The target is an RsmD family RNA methyltransferase from Peptoniphilus.

Target sequence: MRIIGGDCRGIKLSAPLGLNTRPTLDRIRESLFNILGQYFNGGTVLDLFAGSGCNGLEFLSRGVDFSYFVDNSSQSYNVITSNIEKCRLKDKSKVLKMDYKKALESFLSETFSYIYMDPPFMKRDYYIDSINLIKENRLLKKDGLLIIEHKTDDTFELPEGFSEIKNKKYGNTSLSIWSFVNESNICG

Starting minibinder sequence: QSLKEILEEIEELLEEFDEQQEKFAEKLQAKGKTTDLEDMDLEDLEEYLEILEKYAKKIEEKGGGVNEDVEEILKEFEDLIKEVKEEIKELQ

Modelled complex:
């Protein structure tokens, strides 16, 4: 697999071993950025369940300022670190080898312009818990996007304050793209 | 044996498989190799194939045919095993 567009276009990326840790297909990433735009004027991205880090790196290649990469696997940590070095993006990257819940609880509110999440397909509780923590901790900026890679047949309840922008099928894989548009200002 | 019990045992097998892959990847890293199949030598590919075939067989025996989710997992194993075998063939 490789970076599809932006300043790092064409750089080949390594992937972790495994069935359910296969990176997003090049065609799916290309389609995502046709929806979101080809270039970005800054912002911060979270690549949650990062695997190879290909999604966070694609955002960086296309003009995002900074990316966090979260995965609890030593293999993923090493692969992500190596791919960041190949792209020469170390100064724009933070790799966190930790449990996803701990990572989501550690971020300041309104840090992220984009959150990309690709939990293992069989781990439905990872999807639900991540969505709830992202909402509860208000991790997205206003008009920020949550991008969820999931099985086409899986559905998830849209949280209060979020709006569905797109649901796009690529066979057995789908992307759901949700915008954070209105949050109750219940400050604690 | 109930469907719930079968699926729980398959999840345990998948966790064991993930641990074996992690250990195998650490061995590759210790040799200065990437996890790309094309960077593996014949011995590495044969070791990885053994891991894949072991767990594909265990999952098939536990719950082959039980539901679509298990069949999808078994197909993913089959596809990856095929890919590894093709890499072995190219080195011979």
């Amino acid at each position: 697999m490789r970076i599809i567009g932006g300043d790092c276009r064409g750089i080949k990326l390594s992937a972790p071993l495994g069935l359910n840790t296969r990176p997003t297909l090049d065609r799916i990433r290309e389609s995502l950025f046709n929806i979101l735009g080809q270039y970005f004027n800054g912002g911060t991205v979270l690549d949650l369940f990062a695997g190879s880090g290909c999604n966070g790196l694609e955002f960086l290649s296309r003009g995002v300022d900074f990316s966090y990469f979260v995965d609890n696997s030593s293999q993923s940590y090493n692969v992500i670190t190596s791919n960041i070095e190949k792209c020469r993006l170390k100064d724009k990257s933070k790799v966190l080898k930790m449990d996803y819940k701990k990572a989501l609880e550690s971020f300041l509110s309104e840090t992220f312009s984009y959150i990309y999440m690709d939990p293992p397909f069989m781990k439905r509780d990872y999807y639900i818990d991540s969505i709830n923590l992202i909402k509860e901790n208000r991790l997205l900026k206003k008009d920020g996007l949550l991008i969820i890679e999931h099985k086409t047949d899986d559905t998830f309840e849209l949280p209060e304050g979020f709006s569905e922008i797109k649901n796009k099928k690529y066979g057995n894989t789908s992307l759901s793209i949700w915008s954070f548009v209105n949050e109750s200002n219940i400050c604690g | 044996q109930s469907l719930k019990e079968i699926l729980e045992e398959i999840e345990e097998l998948l966790e064991e498989f993930d641990e074996q892959q992690e250990k195998f990847a650490e061995k590759l890293q210790a040799k200065g190799k990437t996890t790309d199949l094309e960077d593996m030598d014949l011995e590495d590919l044969e070791e990885y194939l053994e891991i894949l075939e072991k767990y594909a067989k265990k999952i098939e025996e536990k719950g082959g045919g039980v539901n679509e989710d298990v069949e999808e997992i078994l197909k993913e194993f089959e596809d990856l095993i095929k890919e590894v075998k093709e890499e072995i063939k190219e080195l011979q």

Nothing here was measured: every structure and every effect on binding is a computed prediction.

## Round 1: Glu26Met

Glu26Met replaced an acid on the binder's first helix with a flexible, hydrophobic side chain. The starting design could not be placed reliably on the target, so Glu26 had no assignable contacts. Predicted binding was essentially unchanged. Met26 rested against target Ser74, but a small polar residue probably offered it little to grip, and the substitution was not kept.

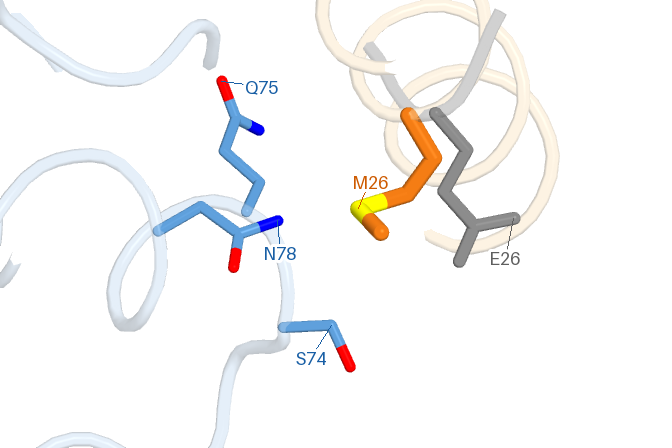
Glu26Met near target Ser74, Gln75 and Asn78, with the old side chain in gray, the new one in orange and target residues in blue. Throughout, dashed lines are the polar contacts of just the one model drawn; the text follows the consensus of the predictions, so the two can differ.

## Round 2: Phe24Tyr

Phe24Tyr added a hydroxyl to a ring on helix 1 whose partners were likewise unknown. This made no real difference to predicted binding. The variant still lacked a well-defined position on the target, leaving no contacts to interpret, and the starting sequence remained the working design.

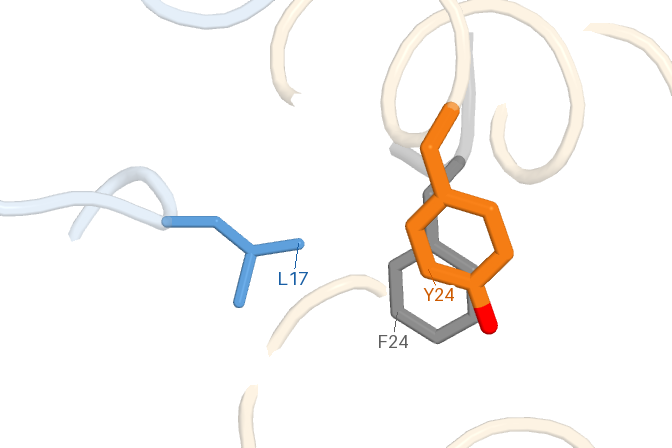
Phe24Tyr, shown with target Leu17.

## Round 3: Glu22Arg

Glu22Arg reversed a charge on helix 1, again at a residue with no established contacts. The substitution was expected to hurt and was dropped. The acid may suit its surroundings better than a long, positive side chain, but with neither version docked convincingly, the contacts could not confirm that.

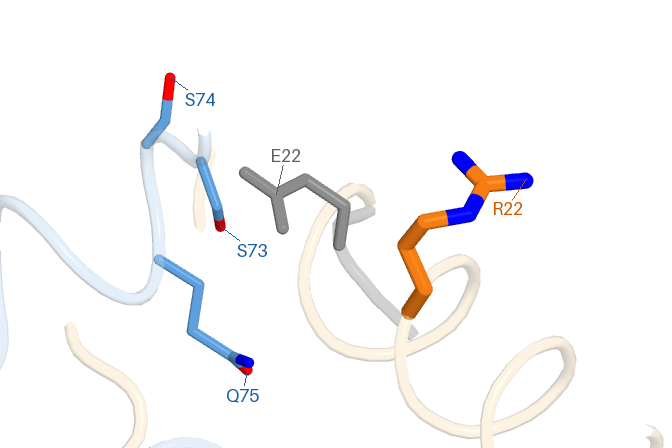
The binder's Glu22Arg, shown with target Ser73, Ser74 and Gln75.

## Round 4: Ile73Met

On helix 3, Ile73Met exchanged a branched hydrophobic residue, with no partners yet defined, for a longer and more pliable one. Predicted binding stayed about level. Met73 only grazed target Leu19, presumably burying too little surface to matter, so Ile73 stayed.

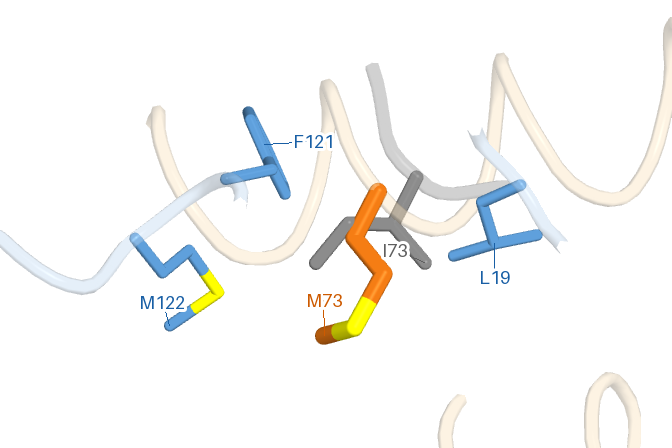
Ile73Met with target Leu19, Phe121 and Met122.

## Round 5: Glu76Met

Glu76Met removed a charge one turn further along helix 3, where the old residue also had no reliable contacts. Predicted binding improved, and this became the working design.

Met76 packed against target Leu19 and Phe121, hydrophobic residues from two separate loops. A glutamate is costly to bury against such a surface, whereas methionine can bend to fit it. Bridging the two loops probably helped the binder settle into place.

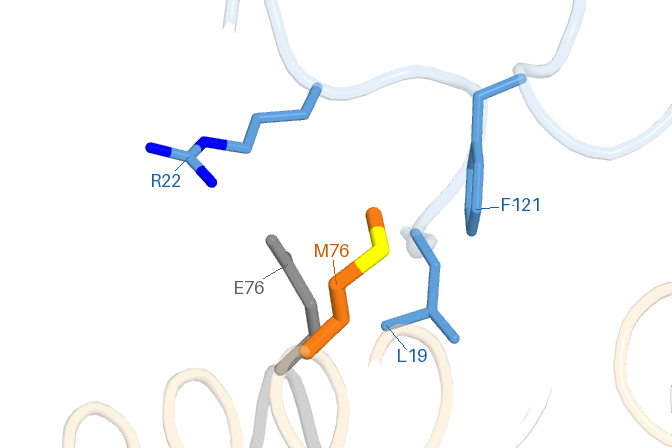
Glu76Met with target Leu19, Arg22 and Phe121.

## Round 6: Asp18Glu

Asp18Glu lengthened an acid on helix 1 that made no lasting contact with the target. The predicted effect was neutral. Glu18 found no regular partner either, so the extra reach apparently bought nothing, and Asp18 was retained.

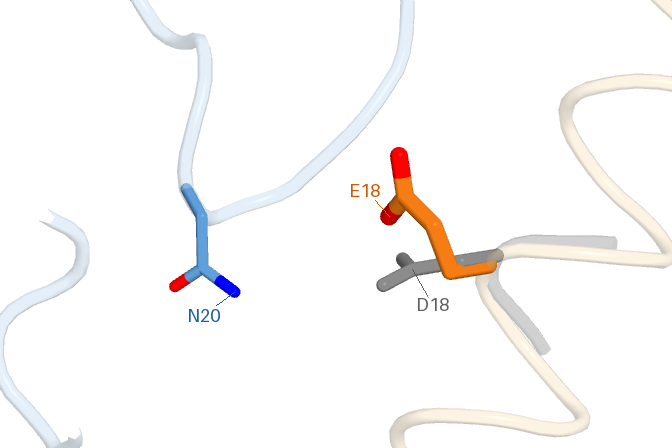
Asp18Glu, shown with target Asn20.

## Round 7: Gln21Tyr

Gln21Tyr put a large aromatic residue on helix 1, where the glutamine lay against target Leu17 and hydrogen-bonded to the backbone of target Gly18. Predicted binding was sharply reduced. The binder no longer adopted a dependable pose, which suggested that the rigid ring did not fit so close to this loop. The working design kept Gln21.

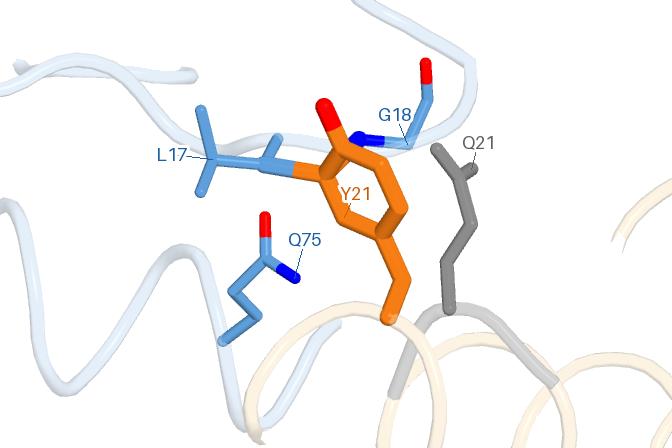
Gln21Tyr with target Leu17, Gly18 and Gln75.

## Round 8: Gln29Phe

Near the end of helix 1, Gln29Phe replaced a residue that hydrogen-bonded to target Asn78. This substitution was expected to help a great deal, and it joined Met76 in the working design.

Phe29 packed against target Gln75 and Asn78. Although both are polar, their methylene groups and flat amides offer surfaces for a ring to lie on. Elsewhere, binder Glu15 gained a salt bridge to target Lys123, while binder Glu22 came against target Ser73 and hydrogen-bonded to the backbone of target Ser74. The ring may therefore have seated the whole helix better, more than repaying the lost hydrogen bond.

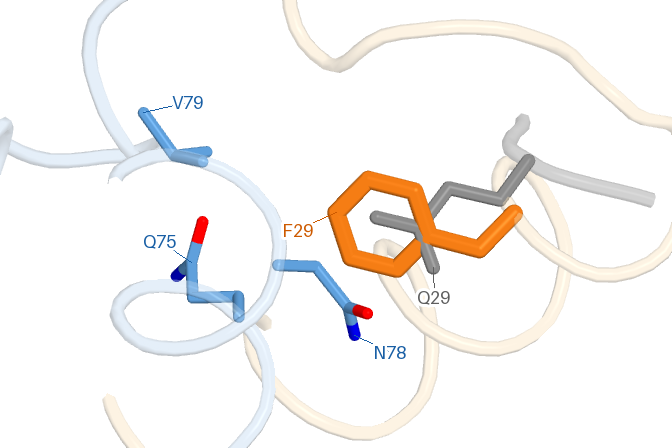
Gln29Phe with target Gln75, Asn78 and Val79.

## Round 9: Gln21Tyr with Phe29

Gln21Tyr was next made in the design carrying Phe29, where Gln21 still touched target Leu17 and bonded to the Gly18 backbone. Predicted binding fell steeply, and the substitution was discarded. Once more the variant could not be placed with confidence. Failure in both backgrounds pointed to a local problem of fit that better contacts elsewhere could not offset.

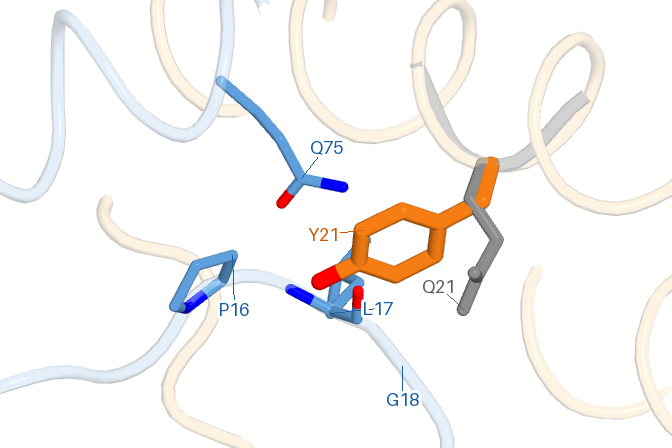
The Gln21Tyr variant laid onto the earlier design's pose, with target Pro16, Leu17, Gly18 and Gln75.

## Round 10: Lys85Arg

Lys85Arg swapped one positive residue for another late in helix 3, at a position with no persistent target contact. It was expected neither to help nor to hurt, and was not carried forward. Arg85 did not engage the target either. A distant salt bridge between binder Glu11 and target Lys123 disappeared, hinting that this pair contributed little.

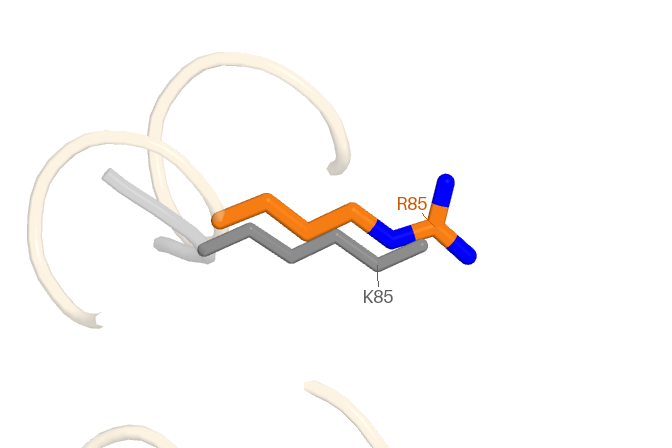
Lys85Arg, with no target residue near enough to draw.

## Round 11: Gln21Ile

Gln21Ile introduced a compact, branched hydrophobic residue in place of the glutamine that contacted target Leu17 and the Gly18 backbone. The result was better predicted binding, and Ile21 entered the working design.

Isoleucine gave up the hydrogen bond but kept the packing on Leu17. Other contacts formed too: binder Phe17 with target Gly18, binder Thr35 with target Gln75, and binder Met40 with target Leu17. Read alongside the tyrosine results, this suggested that a modest nonpolar side chain let the binder close around the target loop, while a bulky ring obstructed it.

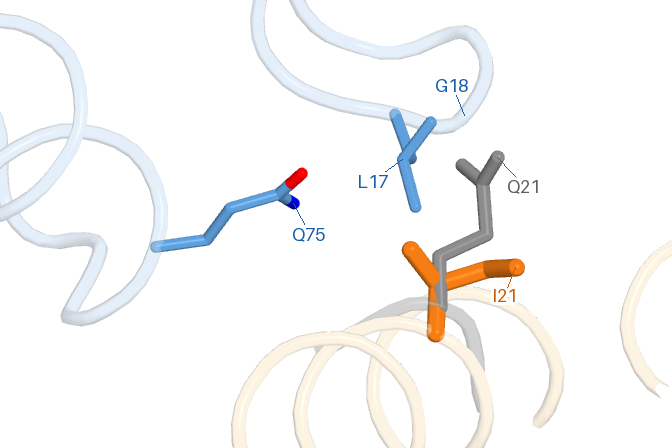
Gln21Ile with target Leu17, Gly18 and Gln75.

## Round 12: Phe29Thr

Phe29Thr put a small polar residue in place of the ring lying on target Gln75 and Asn78. A large drop in predicted binding followed, so Phe29 stayed. Thr29 held no consistent contact and was probably too short to reach the target helix. Of the three residues seen here, the one with the broadest packing surface fared best.

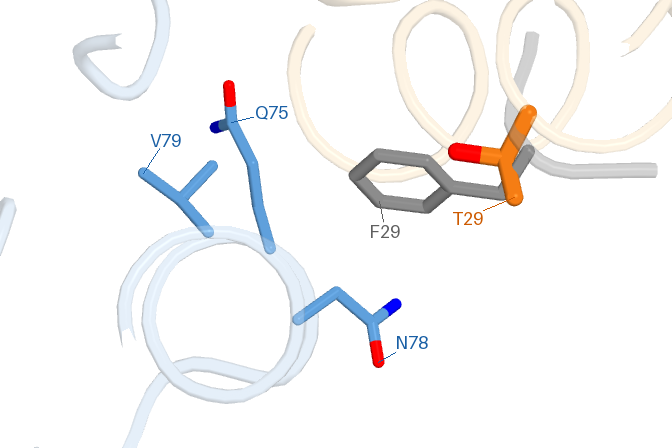
Phe29Thr with target Gln75, Asn78 and Val79.

## Round 13: Glu72Tyr

Glu72Tyr altered a helix 3 residue that formed salt bridges with target Arg22 and Lys151 and leaned on target Phe121. Predicted binding hardly moved. Tyr72 kept the Phe121 contact but lost the salt bridges. Aromatic packing may have compensated, or the charge pairs may have been worth little in competition with water. The working design retained Glu72.

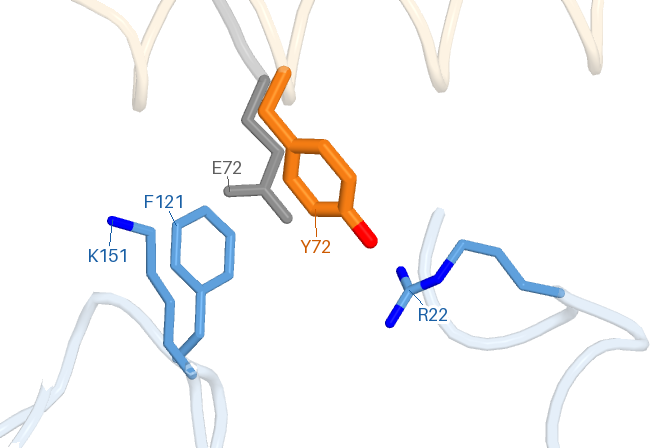
Glu72Tyr with target Arg22, Phe121 and Lys151.

## Round 14: Tyr48Asn

On helix 2, Tyr48Asn shortened a residue that packed against target Leu17 and hydrogen-bonded to the backbone of target Gly18. It was expected to hurt badly and was not adopted. Asn48 merely brushed Leu17, and the hydrogen bond was gone. Asparagine can make such bonds, but it seemingly lacked both the reach and the surface of tyrosine.

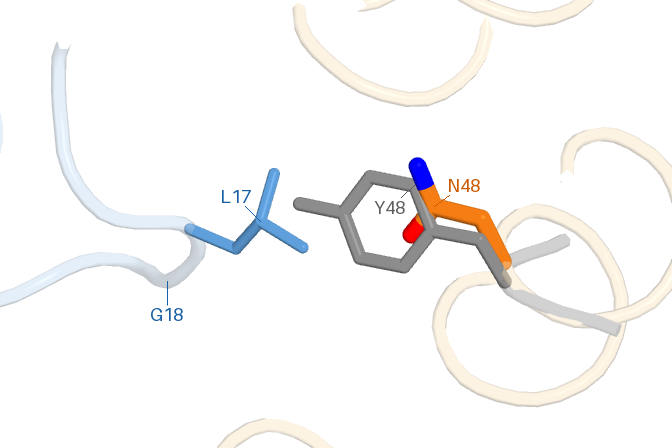
Tyr48Asn with target Leu17 and Gly18.

## Round 15: Phe17Tyr

Phe17Tyr added a hydroxyl to the helix 1 ring that sat against target Gly18 and Leu19. Predicted binding was greatly reduced, and Phe17 was kept.

Tyr17 touched the same residues, and binder Phe29 even gained contact with target Val79. However, binder Tyr48 lost its hydrogen bond to the Gly18 backbone. The added hydroxyl may have disturbed that bond or been costly to bury. Together with the previous round, this suggested that the Tyr48 bond mattered, although neither substitution isolated it.

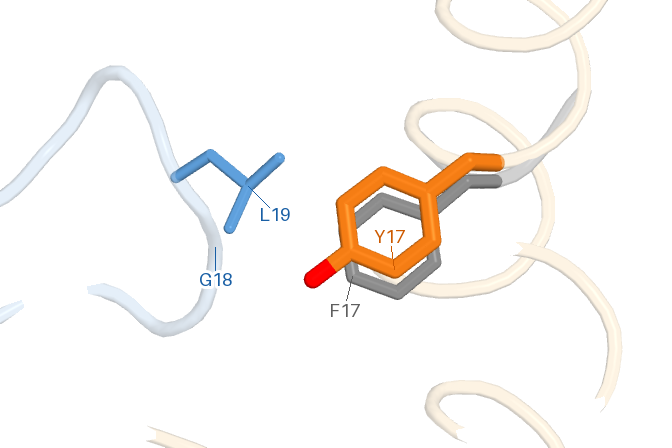
The binder's Phe17Tyr with target Gly18 and Leu19.

## The final design and what the target wants

The best design combined Gln21Ile, Gln29Phe and Glu76Met. Its predicted binding was far better than that of the starting design, and its interface was modelled with confidence.

Final sequence: QSLKEILEEIEELLEEFDEQIEKFAEKLFAKGKTTDLEDMDLEDLEEYLEILEKYAKKIEEKGGGVNEDVEEILKMFEDLIKEVKEEIKELQ

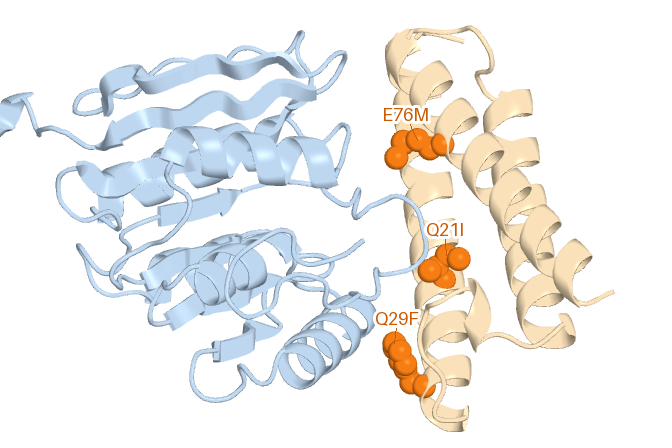
The final complex, with the target in pale blue, the binder in pale orange and the side chains changed from the start as orange spheres.

Above all, the predictions favor a snug, largely hydrophobic surface around the target's Leu17, Gly18 and Leu19 loop. In the final model, binder Ile21, Phe24, Thr35, Met40 and Tyr48 surrounded Leu17, while binder Phe17, Met76, Phe77 and Leu80 covered Gly18 and Leu19. The preferred side chains are a compact aliphatic one at position 21, phenylalanine at 17, a tyrosine that reaches the target backbone at 48, and a flexible hydrophobic one at 76, which ended up against target Leu19 and Arg22.

A second anchor lies at target Gln75 and Asn78, where the predictions favor an aromatic ring at binder position 29. Nearby, they prefer glutamate to arginine at position 22, which hydrogen-bonded to target Ser73 and the Gln75 backbone in the final model. Binder Glu72 and Ile73 met target Phe121, though the single substitution tried at each made little difference.

The predictions argue against a bulky ring at binder position 21, an added hydroxyl at 17, and short polar residues at 29 or 48. Conservative substitutions at positions that did not engage the target, such as 18 and 85, are expected to gain nothing.